The target is a DUF2267 domain-containing protein from Streptomyces, and the binder is a nanobody; both are numbered sequentially along the chains shown.

Target sequence: MGEQMTPGKATQRVPRPSYGQLLEKIRYDGVYPTRRRAEEALLAVLPVLAPQLTDQGRALLADRLPDEVSALLTAEASSPSRLLTNRDFVEHVAARTGTDYAVANWDTEAVLSNLASLAGPALLPRLLAQLPAGYAALFGHAPHARAA

Starting nanobody sequence: EVQLLESGGGLVQAGDSLRLSCAASGRTSSLQIFGWFRQAPGKEREFVAAILWRTGKTYYADSVKGRFTISRDNAKNTVYLQMNSLKPEDTAIYYCAAERKLSILGLSEPEEYDYWGQGTQVTVSS

Predicted starting complex, target first:
């Protein structure tokens, strides 16, 4: 199968998954033993992400997410704070979960790569443009794909 | 450190409505989920409804969906359960519960809740 050209015209958006479907995808990509562990990762990462996005970026991303996640993403918006580097982001996740950096980085990649997939090729570059350099790596692929 | 006080229970006839209240006091700022559970004679406590405190998103057991509405008043630290179209099968002690840990998958599990009220009796006669 040769390379296929895909530029030029937006295709249909990916259908919004259910909360359970999103958790199962995170579970698979993060190699978690249960959906509950995938949920823990999601709920640790999401509050750290929400303040880093602009109001518009948050709203656009929320529109692509299951209602449960979209409600949490918009509710976690808080007072202005300085933007975190990608390393500081992971350290904040680690602090929230009481885990070391490696575990927090794994959780962050499992969650953010899935949010990137749902954001899609039209939205993801816009979100990354408002974030410090280095976030592209956190959104770029699932952690097992990197570690394998 | 957190206390939950239910009120509003009573005896009603099938088809009637009733509204339960759950007032939270103490160090409530850490609470993430409020839930209503019920226990009929001879049965295990069962999930009725839950609300995520910060977002207001609600969840219901299938047996009450469309008839019951959980809601909140953030200013009063109070959660409500509006029960419409009551049936004899709704007869139970209704318990308010609250949880500090946010888990949507776990919100229907009684063992996940940190705090419980003493319960209020709801009796629905035919």
């Amino acid at each position: 199968m040769g390379e296929q050209m895909t530029p030029g015209k937006a295709t249909q958006r990916v259908p919004r998954p259910s909360y359970g479907q999103l958790l199962e995808k995170i579970r698979y990509d993060g190699v978690y033993p249960t959906r509950r562990r995938a949920e823990e990762a999601l709920l640790a990462v999401l509050p750290v992400l929400a303040p880093q996005l602009t109001d518009q970026g948050r709203a656009l991303l929320a529109d692509r997410l299951p209602d449960e996640v979209s409600a949490l993403l918009t509710a976690e918006a808080s007072s202005p704070s300085r933007l975190l580097t990608n390393r500081d982001f992971v350290e904040h996740v680690a602090a929230r979960t009481g885990t070391d950096y490696a575990v927090a980085n794994w959780d962050t990649e499992a969650v953010l790569s899935n949010l990137a997939s749902l954001a899609g090729p039209a939205l993801l570059p816009r979100l990354l443009a408002q974030l410090p350099a280095g976030y592209a790596a956190l959104f770029g692929h699932a952690p097992h794909a990197r570690a394998a | 450190e957190v206390q939950l006080l239910e009120s509003g229970g009573g005896l009603v006839q099938a088809g009637d409505s009733l509204r339960l209240s759950c007032a939270a006091s103490g160090r409530t700022s850490s609470l993430q989920i409020f839930g209503w559970f019920r226990q009929a004679p001879g049965k295990e406590r069962e999930f009725v409804a839950a609300i995520l405190w910060r977002t207001g998103k609600t969840y219901y057991a299938d047996s009450v969906k469309g008839r019951f509405t959980i809601s909140r008043d953030n200013a009063k630290n109070t959660v409500y359960l509006q029960m419409n179209s009551l049936k004899p099968e709704d007869t139970a002690i209704y318990y308010c519960a609250a949880e500090r840990k946010l888990s949507i998958l776990g919100l229907s599990e009684p063992e996940e809740y940190d705090y419980w009220g003493q319960g209020t009796q709801v009796t629905v006669s035919s």

Every verdict on binding given here, like every structure, was computed from a predicted interface and not measured in an experiment.

Trial 1 combined the mutations L105I + G106L, both in CDR3. Following them, the binder was predicted to bind the target more strongly than the starting design. Residue 105 kept all its contacts: the side chain still packed against Y19, L23, R35, R36 and E39 of the target, and its backbone still hydrogen-bonded to E39. At 106, glycine had only grazed target R36, whereas leucine packed against it. The binder's E112 lost its salt bridge with R36, while the backbone of L102 gained a hydrogen bond to that residue. The added nonpolar surface at 106 may have helped, but the two mutations were not separated. Both were carried forward.

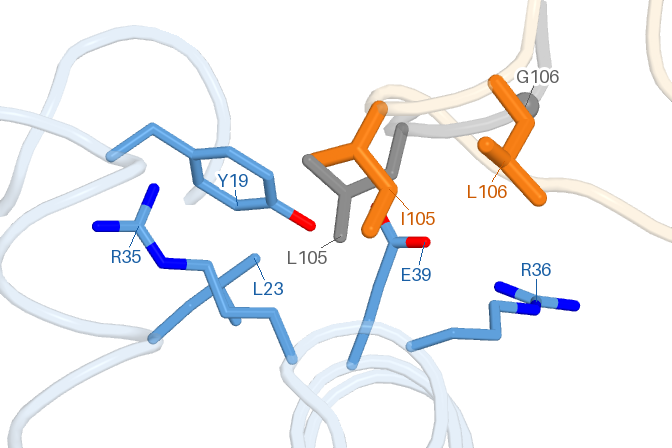
Close-up of L105I + G106L, with the old side chains in gray, the new ones in orange and target residues Y19, L23, R35, R36 and E39 in blue. Only one of the repeated predictions is pictured each time, with dashes for its possible hydrogen bonds; a bond that most other predictions lack is treated as absent in the text.

Trial 2 combined R54K in CDR2 with I105A in CDR3. With these mutations, the complex was predicted to be far less stable than that of the best design so far. R54 had made only slight contact with target A75, while I105 packed against Y19, L23, R35, R36 and E39. The variant could not be placed on the target with confidence, so its new contacts are unknown. R54K preserves the positive charge, but I105A removes most of a nonpolar side chain from a crowded contact, which is the likelier source of the loss. The best design stayed as it was.

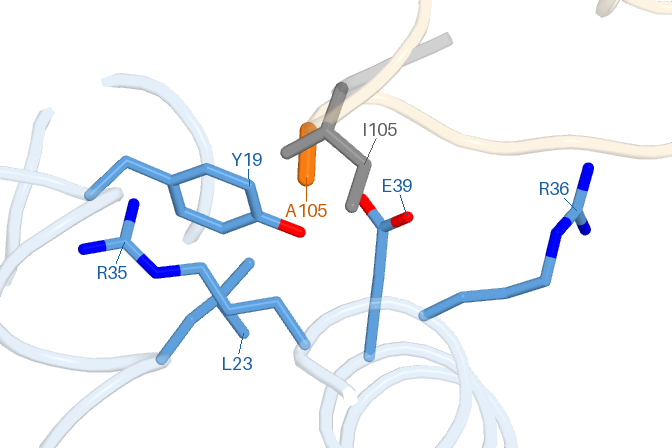
Close-up of I105A, with target residues Y19, L23, R35, R36 and E39.

Trial 3 combined I105L + L106M in CDR3. For this variant, binding to the target probably deteriorated, and by a large margin. Before the change, I105 packed against Y19, L23, R35, R36 and E39 of the target, and L106 packed against R36. Both replacements are nonpolar and similar in size to what they replaced, and leucine had already occupied position 105 in the starting design. No reliable placement of the variant was obtained, and the earlier contacts do not explain so large a drop. Neither mutation was kept.

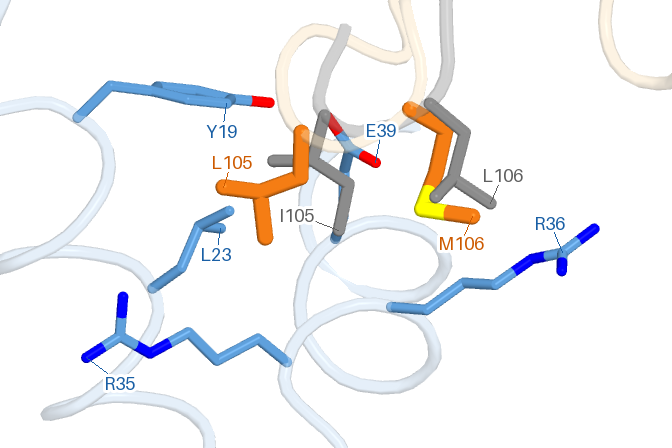
Close-up of I105L + L106M, with target residues Y19, L23, R35, R36 and E39.

Trial 4 combined L102Q + S103F, neighbors in CDR3. Following these mutations, the binder was predicted to bind the target far more weakly than the best design so far. L102 had packed against target L43 and hydrogen-bonded to R36 through its backbone; S103 had packed against R36 and hydrogen-bonded to E39. The model gave no dependable position for the new side chains. Glutamine is a polar replacement beside nonpolar L43, and phenylalanine cannot replace serine's side-chain hydrogen bonding, so either change could have contributed. The pair was dropped.

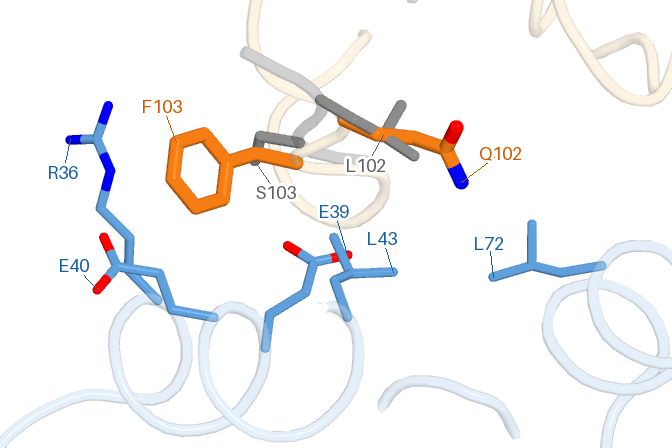
Close-up of L102Q + S103F, with target residues R36, E39, E40, L43 and L72.

Trial 5 combined K101R + I104V in CDR3. With these mutations, the complex was predicted to be far less stable. K101 had formed a salt bridge with target E40 while lying close to the like-charged R36. I104 had packed against Y19 and E68, with a backbone hydrogen bond to E39. K101R retains the positive charge, whereas I104V trims a nonpolar side chain, perhaps weakening its packing. The two effects could not be told apart here, and the variant's own contacts were too uncertain to read. The best design was unchanged.

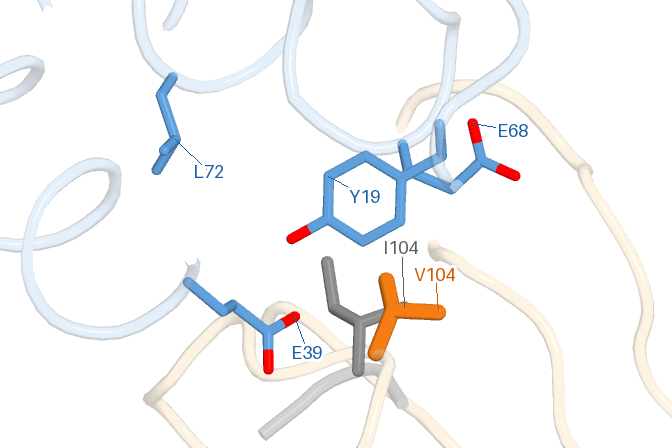
Close-up of I104V, with target residues Y19, E39, E68 and L72.

Trial 6 combined Y59K in CDR2 with I105R in CDR3. For this variant, binding to the target probably deteriorated, again by a large margin. Y59 had only a glancing contact with target E68, while I105 packed against Y19, L23, R35, R36 and E39. A lysine at 59 could in principle suit acidic E68. An arginine at 105, however, brings positive charge toward R35 and R36, and repulsion there may have outweighed any attraction to E39. The modelled binding position was not trustworthy enough to show which contacts survived. Both mutations were set aside.

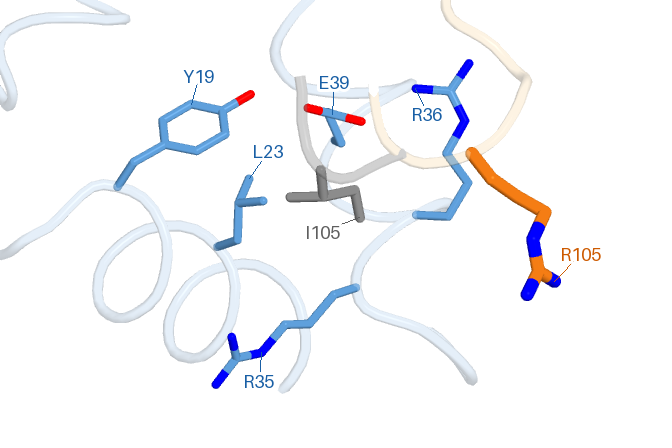
Close-up of I105R, with the variant laid onto the earlier design's pose and target residues Y19, L23, R35, R36 and E39 drawn.

Trial 7 made the single mutation K57N in CDR2. Following it, the binder was predicted to bind the target far more weakly than the best design so far. K57 had been only lightly in contact with target D67. Asparagine is shorter and uncharged, so any attraction between the lysine and that acidic residue would have been lost. This may be part of the answer, but so slight a contact does not readily account for so large an effect, and the variant had no confidently predicted arrangement to examine. K57 was retained.

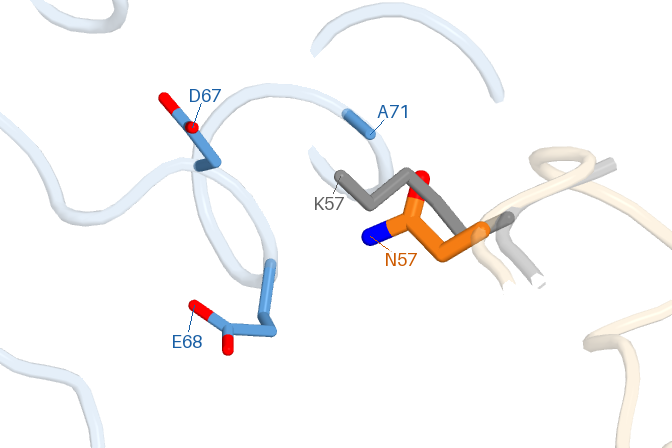
Close-up of K57N, with target residues D67, E68 and A71.

Trial 8 made the single mutation E99S in CDR3. With it, the complex was predicted to be more stable than that of the best design so far. Neither the old glutamate nor the new serine had a steady contact with the target. The recorded difference lay at the binder's K101, which lost both its salt bridge with target E40 and its unfavorable closeness to R36. One loss should hurt and the other should help, so the contacts do not settle why the prediction improved. E99S joined the best design.

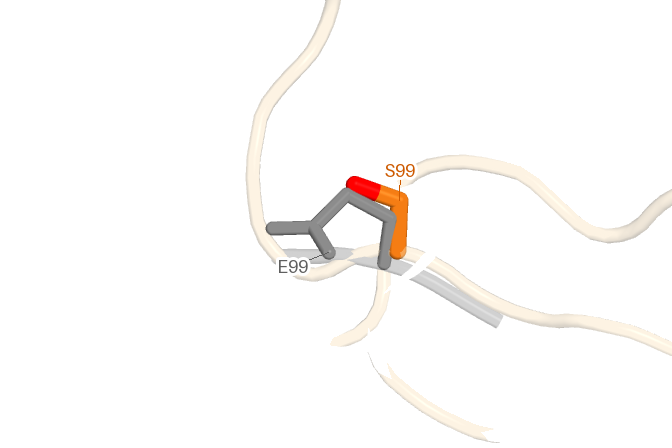
Close-up of E99S, where no target residue lies close enough to be drawn.

Trial 9 made the single mutation S103D in CDR3. For this variant, binding to the target probably deteriorated, with a large predicted loss. S103 had hydrogen-bonded to both R36 and E39 of the target and had packed against R36. Aspartate could attract R36, but its negative charge would also face acidic E39, and that repulsion may have cost more than the attraction returned. The new contacts could not be established, because the predicted placement was unreliable. Serine stayed at 103.

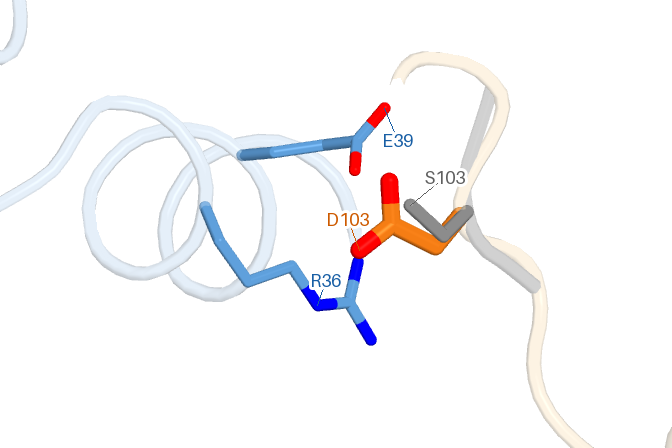
Close-up of S103D, with the variant laid onto the earlier design's pose and target residues R36 and E39 drawn.

Trial 10 combined R54M in CDR2 with S103R in CDR3. Following these mutations, the binder was predicted to bind the target far more weakly. In the best design so far, R54 formed a salt bridge with target E76 and its side chain hydrogen-bonded to the backbone of A75. S103 hydrogen-bonded to R36 and E39. Methionine cannot form that salt bridge, and arginine at 103 places a large, positive side chain near R36. Repulsion there is a plausible cause, though the pair was tested together and left no firm predicted contacts. Neither mutation was adopted.

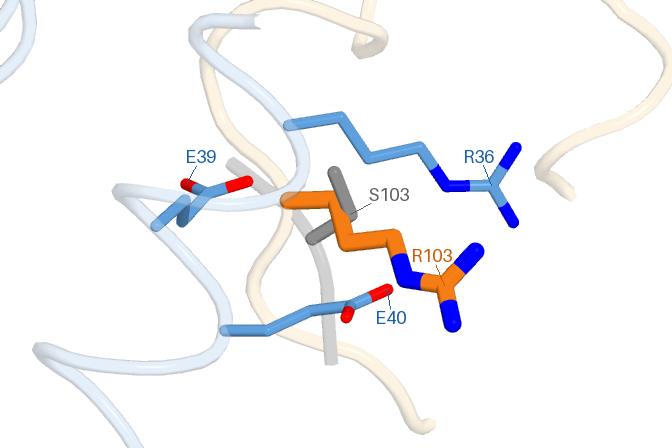
Close-up of S103R, with target residues R36, E39 and E40.

Trial 11 made I104V alone, in CDR3. With this mutation, the complex was predicted to be far less stable than that of the best design so far. I104 had packed against target Y19 and E68, and its backbone had hydrogen-bonded to E39. Valine is also nonpolar but smaller, so reduced packing is a reasonable inference. The variant's position on the target remained unclear. Since K101R was absent this time, the result shows that I104V was enough by itself for a large predicted loss in this background. Isoleucine was kept.

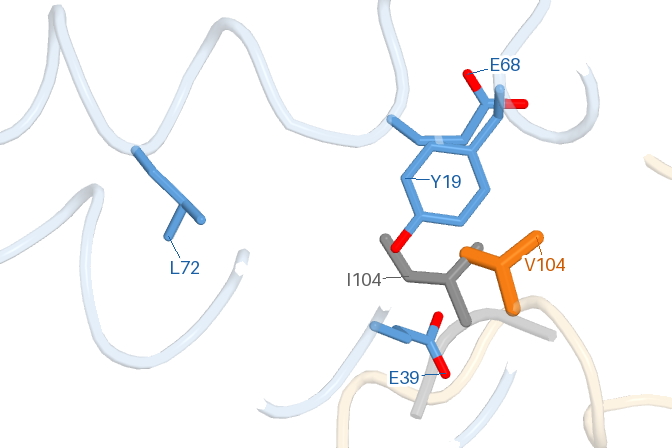
Close-up of I104V, with target residues Y19, E39, E68 and L72.

Trial 12 combined R54S in CDR2 with L106E in CDR3. For this variant, binding to the target probably persisted at about the same level. R54 gave up its salt bridge with E76 and its hydrogen bond to the backbone of A75, leaving serine in slight contact with L72 and A75. At 106, leucine's packing against R36 shrank to a faint touch. Meanwhile the binder's E112 regained a salt bridge with R36, which may have offset some of the losses. With no gain predicted, the best design was left alone.

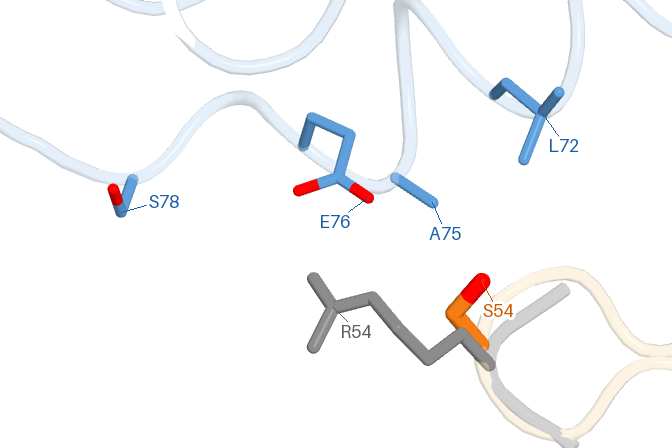
Close-up of R54S, with target residues L72, A75, E76 and S78.

Trial 13 combined L102P + I104L in CDR3. Following these mutations, the binder was predicted to bind the target far more weakly than the best design so far. L102 had packed against target L43 and hydrogen-bonded to R36 through its backbone, while I104 had packed against Y19 and E68. Proline restricts the backbone, which may have disturbed the loop; I104L changes the side chain's shape but not its nonpolar character. The contributions cannot be separated, and no settled contacts were predicted. Both original residues remained.

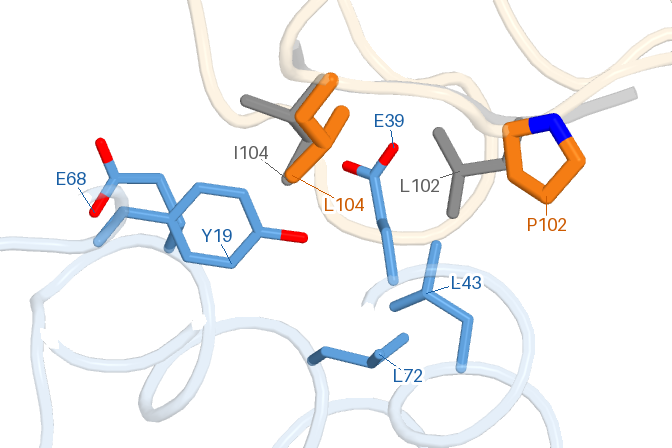
Close-up of L102P + I104L, with target residues Y19, E39, L43, E68 and L72.

Trial 14 made the single mutation I105Y in CDR3. With it, the complex was predicted to be far less stable. I105 had packed against Y19, L23, R35, R36 and E39 of the target, besides hydrogen-bonding to E39 through its backbone. Tyrosine is larger, aromatic and carries a polar hydroxyl. Its extra bulk may have been hard to accommodate among so many neighbors, although the model did not settle on a position that could confirm this. I105 was retained.

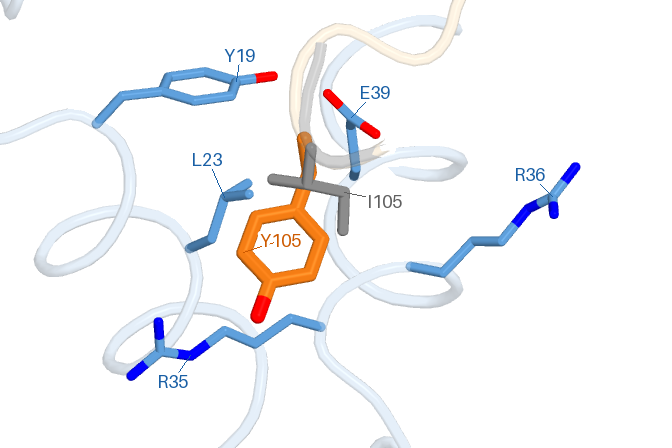
Close-up of I105Y, with target residues Y19, L23, R35, R36 and E39.

Trial 15 combined R54L in CDR2 with P110E in CDR3. For this variant, binding to the target probably improved over the best design so far. R54 lost its salt bridge with E76 and its hydrogen bond to the backbone of A75, but the new leucine packed against both residues. Nonpolar contact with A75 may have compensated for the lost polar interactions. Position 110 had no steady target contact before or after, so any role for P110E is unexplained and cannot be excluded. Both mutations were carried forward.

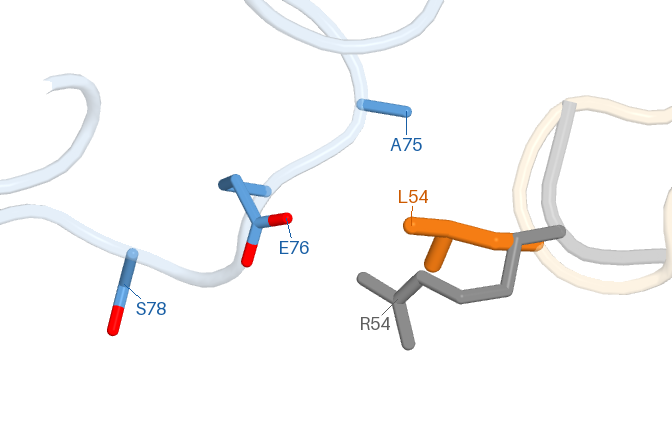
Close-up of R54L, with target residues A75, E76 and S78.

Trial 16 combined Y59N in CDR2 with I104Y in CDR3. Following these mutations, the binder was predicted to bind the target far more weakly. Y104 still packed against Y19 and E68, added L43, kept the backbone hydrogen bond to E39 and gained a side-chain hydrogen bond to the backbone of E68. On the other side of the ledger, residue 59 lost its slight touch on E68, and the binder's K57 no longer packed against A71. These losses seem too small to explain the drop, so added contacts alone were a poor guide. The pair was rejected.

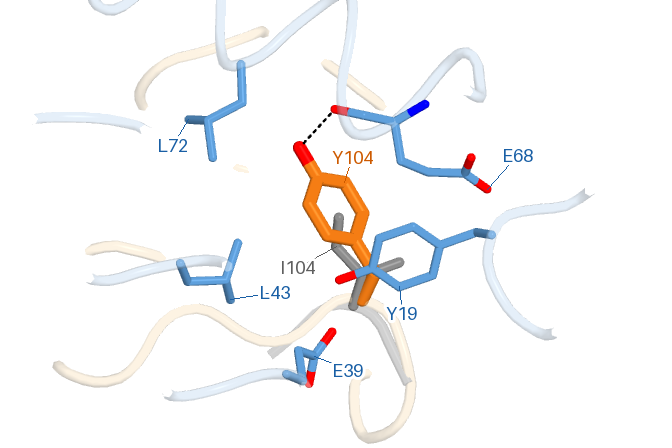
Close-up of I104Y, with target residues Y19, E39, L43, E68 and L72.

Trial 17 combined Y59E in CDR2 with L106S in CDR3. With these mutations, the complex was predicted to be far less stable than that of the best design so far. Y59 had lightly touched target E68, and L106 had packed against R36. Glutamate at 59 would bring a second negative charge near E68, a likely source of repulsion, while serine offers less nonpolar surface at 106. Which mattered more is unknown, and the variant's contacts could not be read with confidence. Neither was kept.

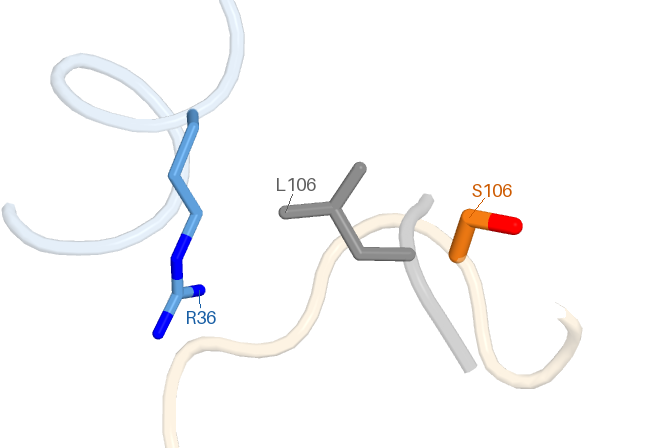
Close-up of L106S, with the variant laid onto the earlier design's pose and target residue R36 drawn.

Trial 18 made the single mutation T55V in CDR2. For this variant, binding to the target probably deteriorated, by a clear but not large margin. T55 had packed against A71 and L72 of the target; V55 kept only A71. Nearby, K57 exchanged its packing on A71 for E68, and Y59 gained a hydrogen bond to E68. The lost contact with L72 may have outweighed these gains, even though valine is similar in size to threonine and less polar. T55 stayed in place.

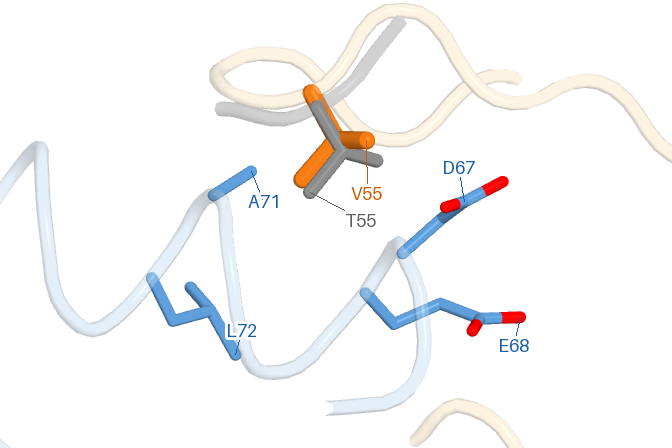
Close-up of T55V, with the old binder laid onto the new pose and target residues D67, E68, A71 and L72 drawn.

The overall best was the design reached in trial 15, carrying R54L, E99S, L105I, G106L and P110E. It was predicted to bind far more strongly than the starting design, although confidence in its modelled interface was only moderate.

Final nanobody sequence: EVQLLESGGGLVQAGDSLRLSCAASGRTSSLQIFGWFRQAPGKEREFVAAILWLTGKTYYADSVKGRFTISRDNAKNTVYLQMNSLKPEDTAIYYCAASRKLSIILLSEEEEYDYWGQGTQVTVSS

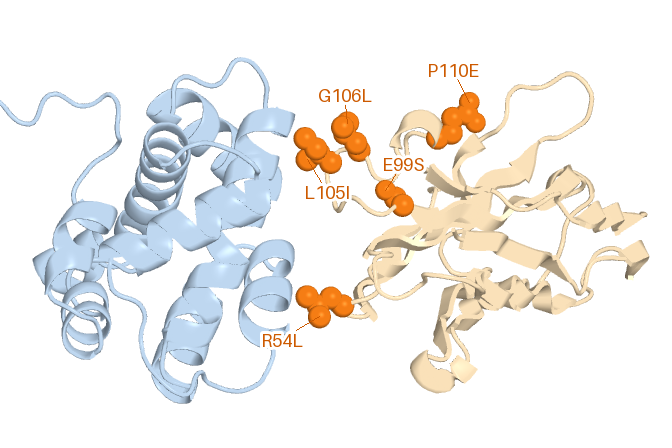
The whole final complex, with the target in pale blue, the binder in pale orange and the side chains that differ from the start as orange spheres.

For this target, the predictions favored a CDR3 centered on nonpolar residues at 104 and 105. Isoleucine at 104 met Y19 and E68; valine alone was predicted to be far worse, and leucine and tyrosine also failed, though each came with another mutation. Isoleucine at 105 met Y19, L23, R35, R36 and E39. Tyrosine alone did badly there, and the combinations containing alanine or arginine did too. Leucine worked in the starting design but not alongside L106M, so it cannot be ruled out. At 103, the predictions favored a small, polar serine between R36 and E39: aspartate failed alone, and phenylalanine and arginine failed in pairs. Leucine at 102, next to L43, was also favored, with the same doubt about paired changes.

CDR2 supplied a second contact area. The predictions favored threonine at 55 against A71 and L72, and lysine at 57 near D67 and A71. Position 54 was more tolerant: leucine appeared in an improved pair, and serine in a neutral one. Position 106 also allowed some variety, with leucine favored against R36 but glutamate tolerated alongside R54S. The clearest things to avoid were trimming I104, enlarging 105 to tyrosine, and placing a negative charge at 103. The gain from E99S, which touched nothing on the target, is a reminder that direct contacts did not explain every prediction.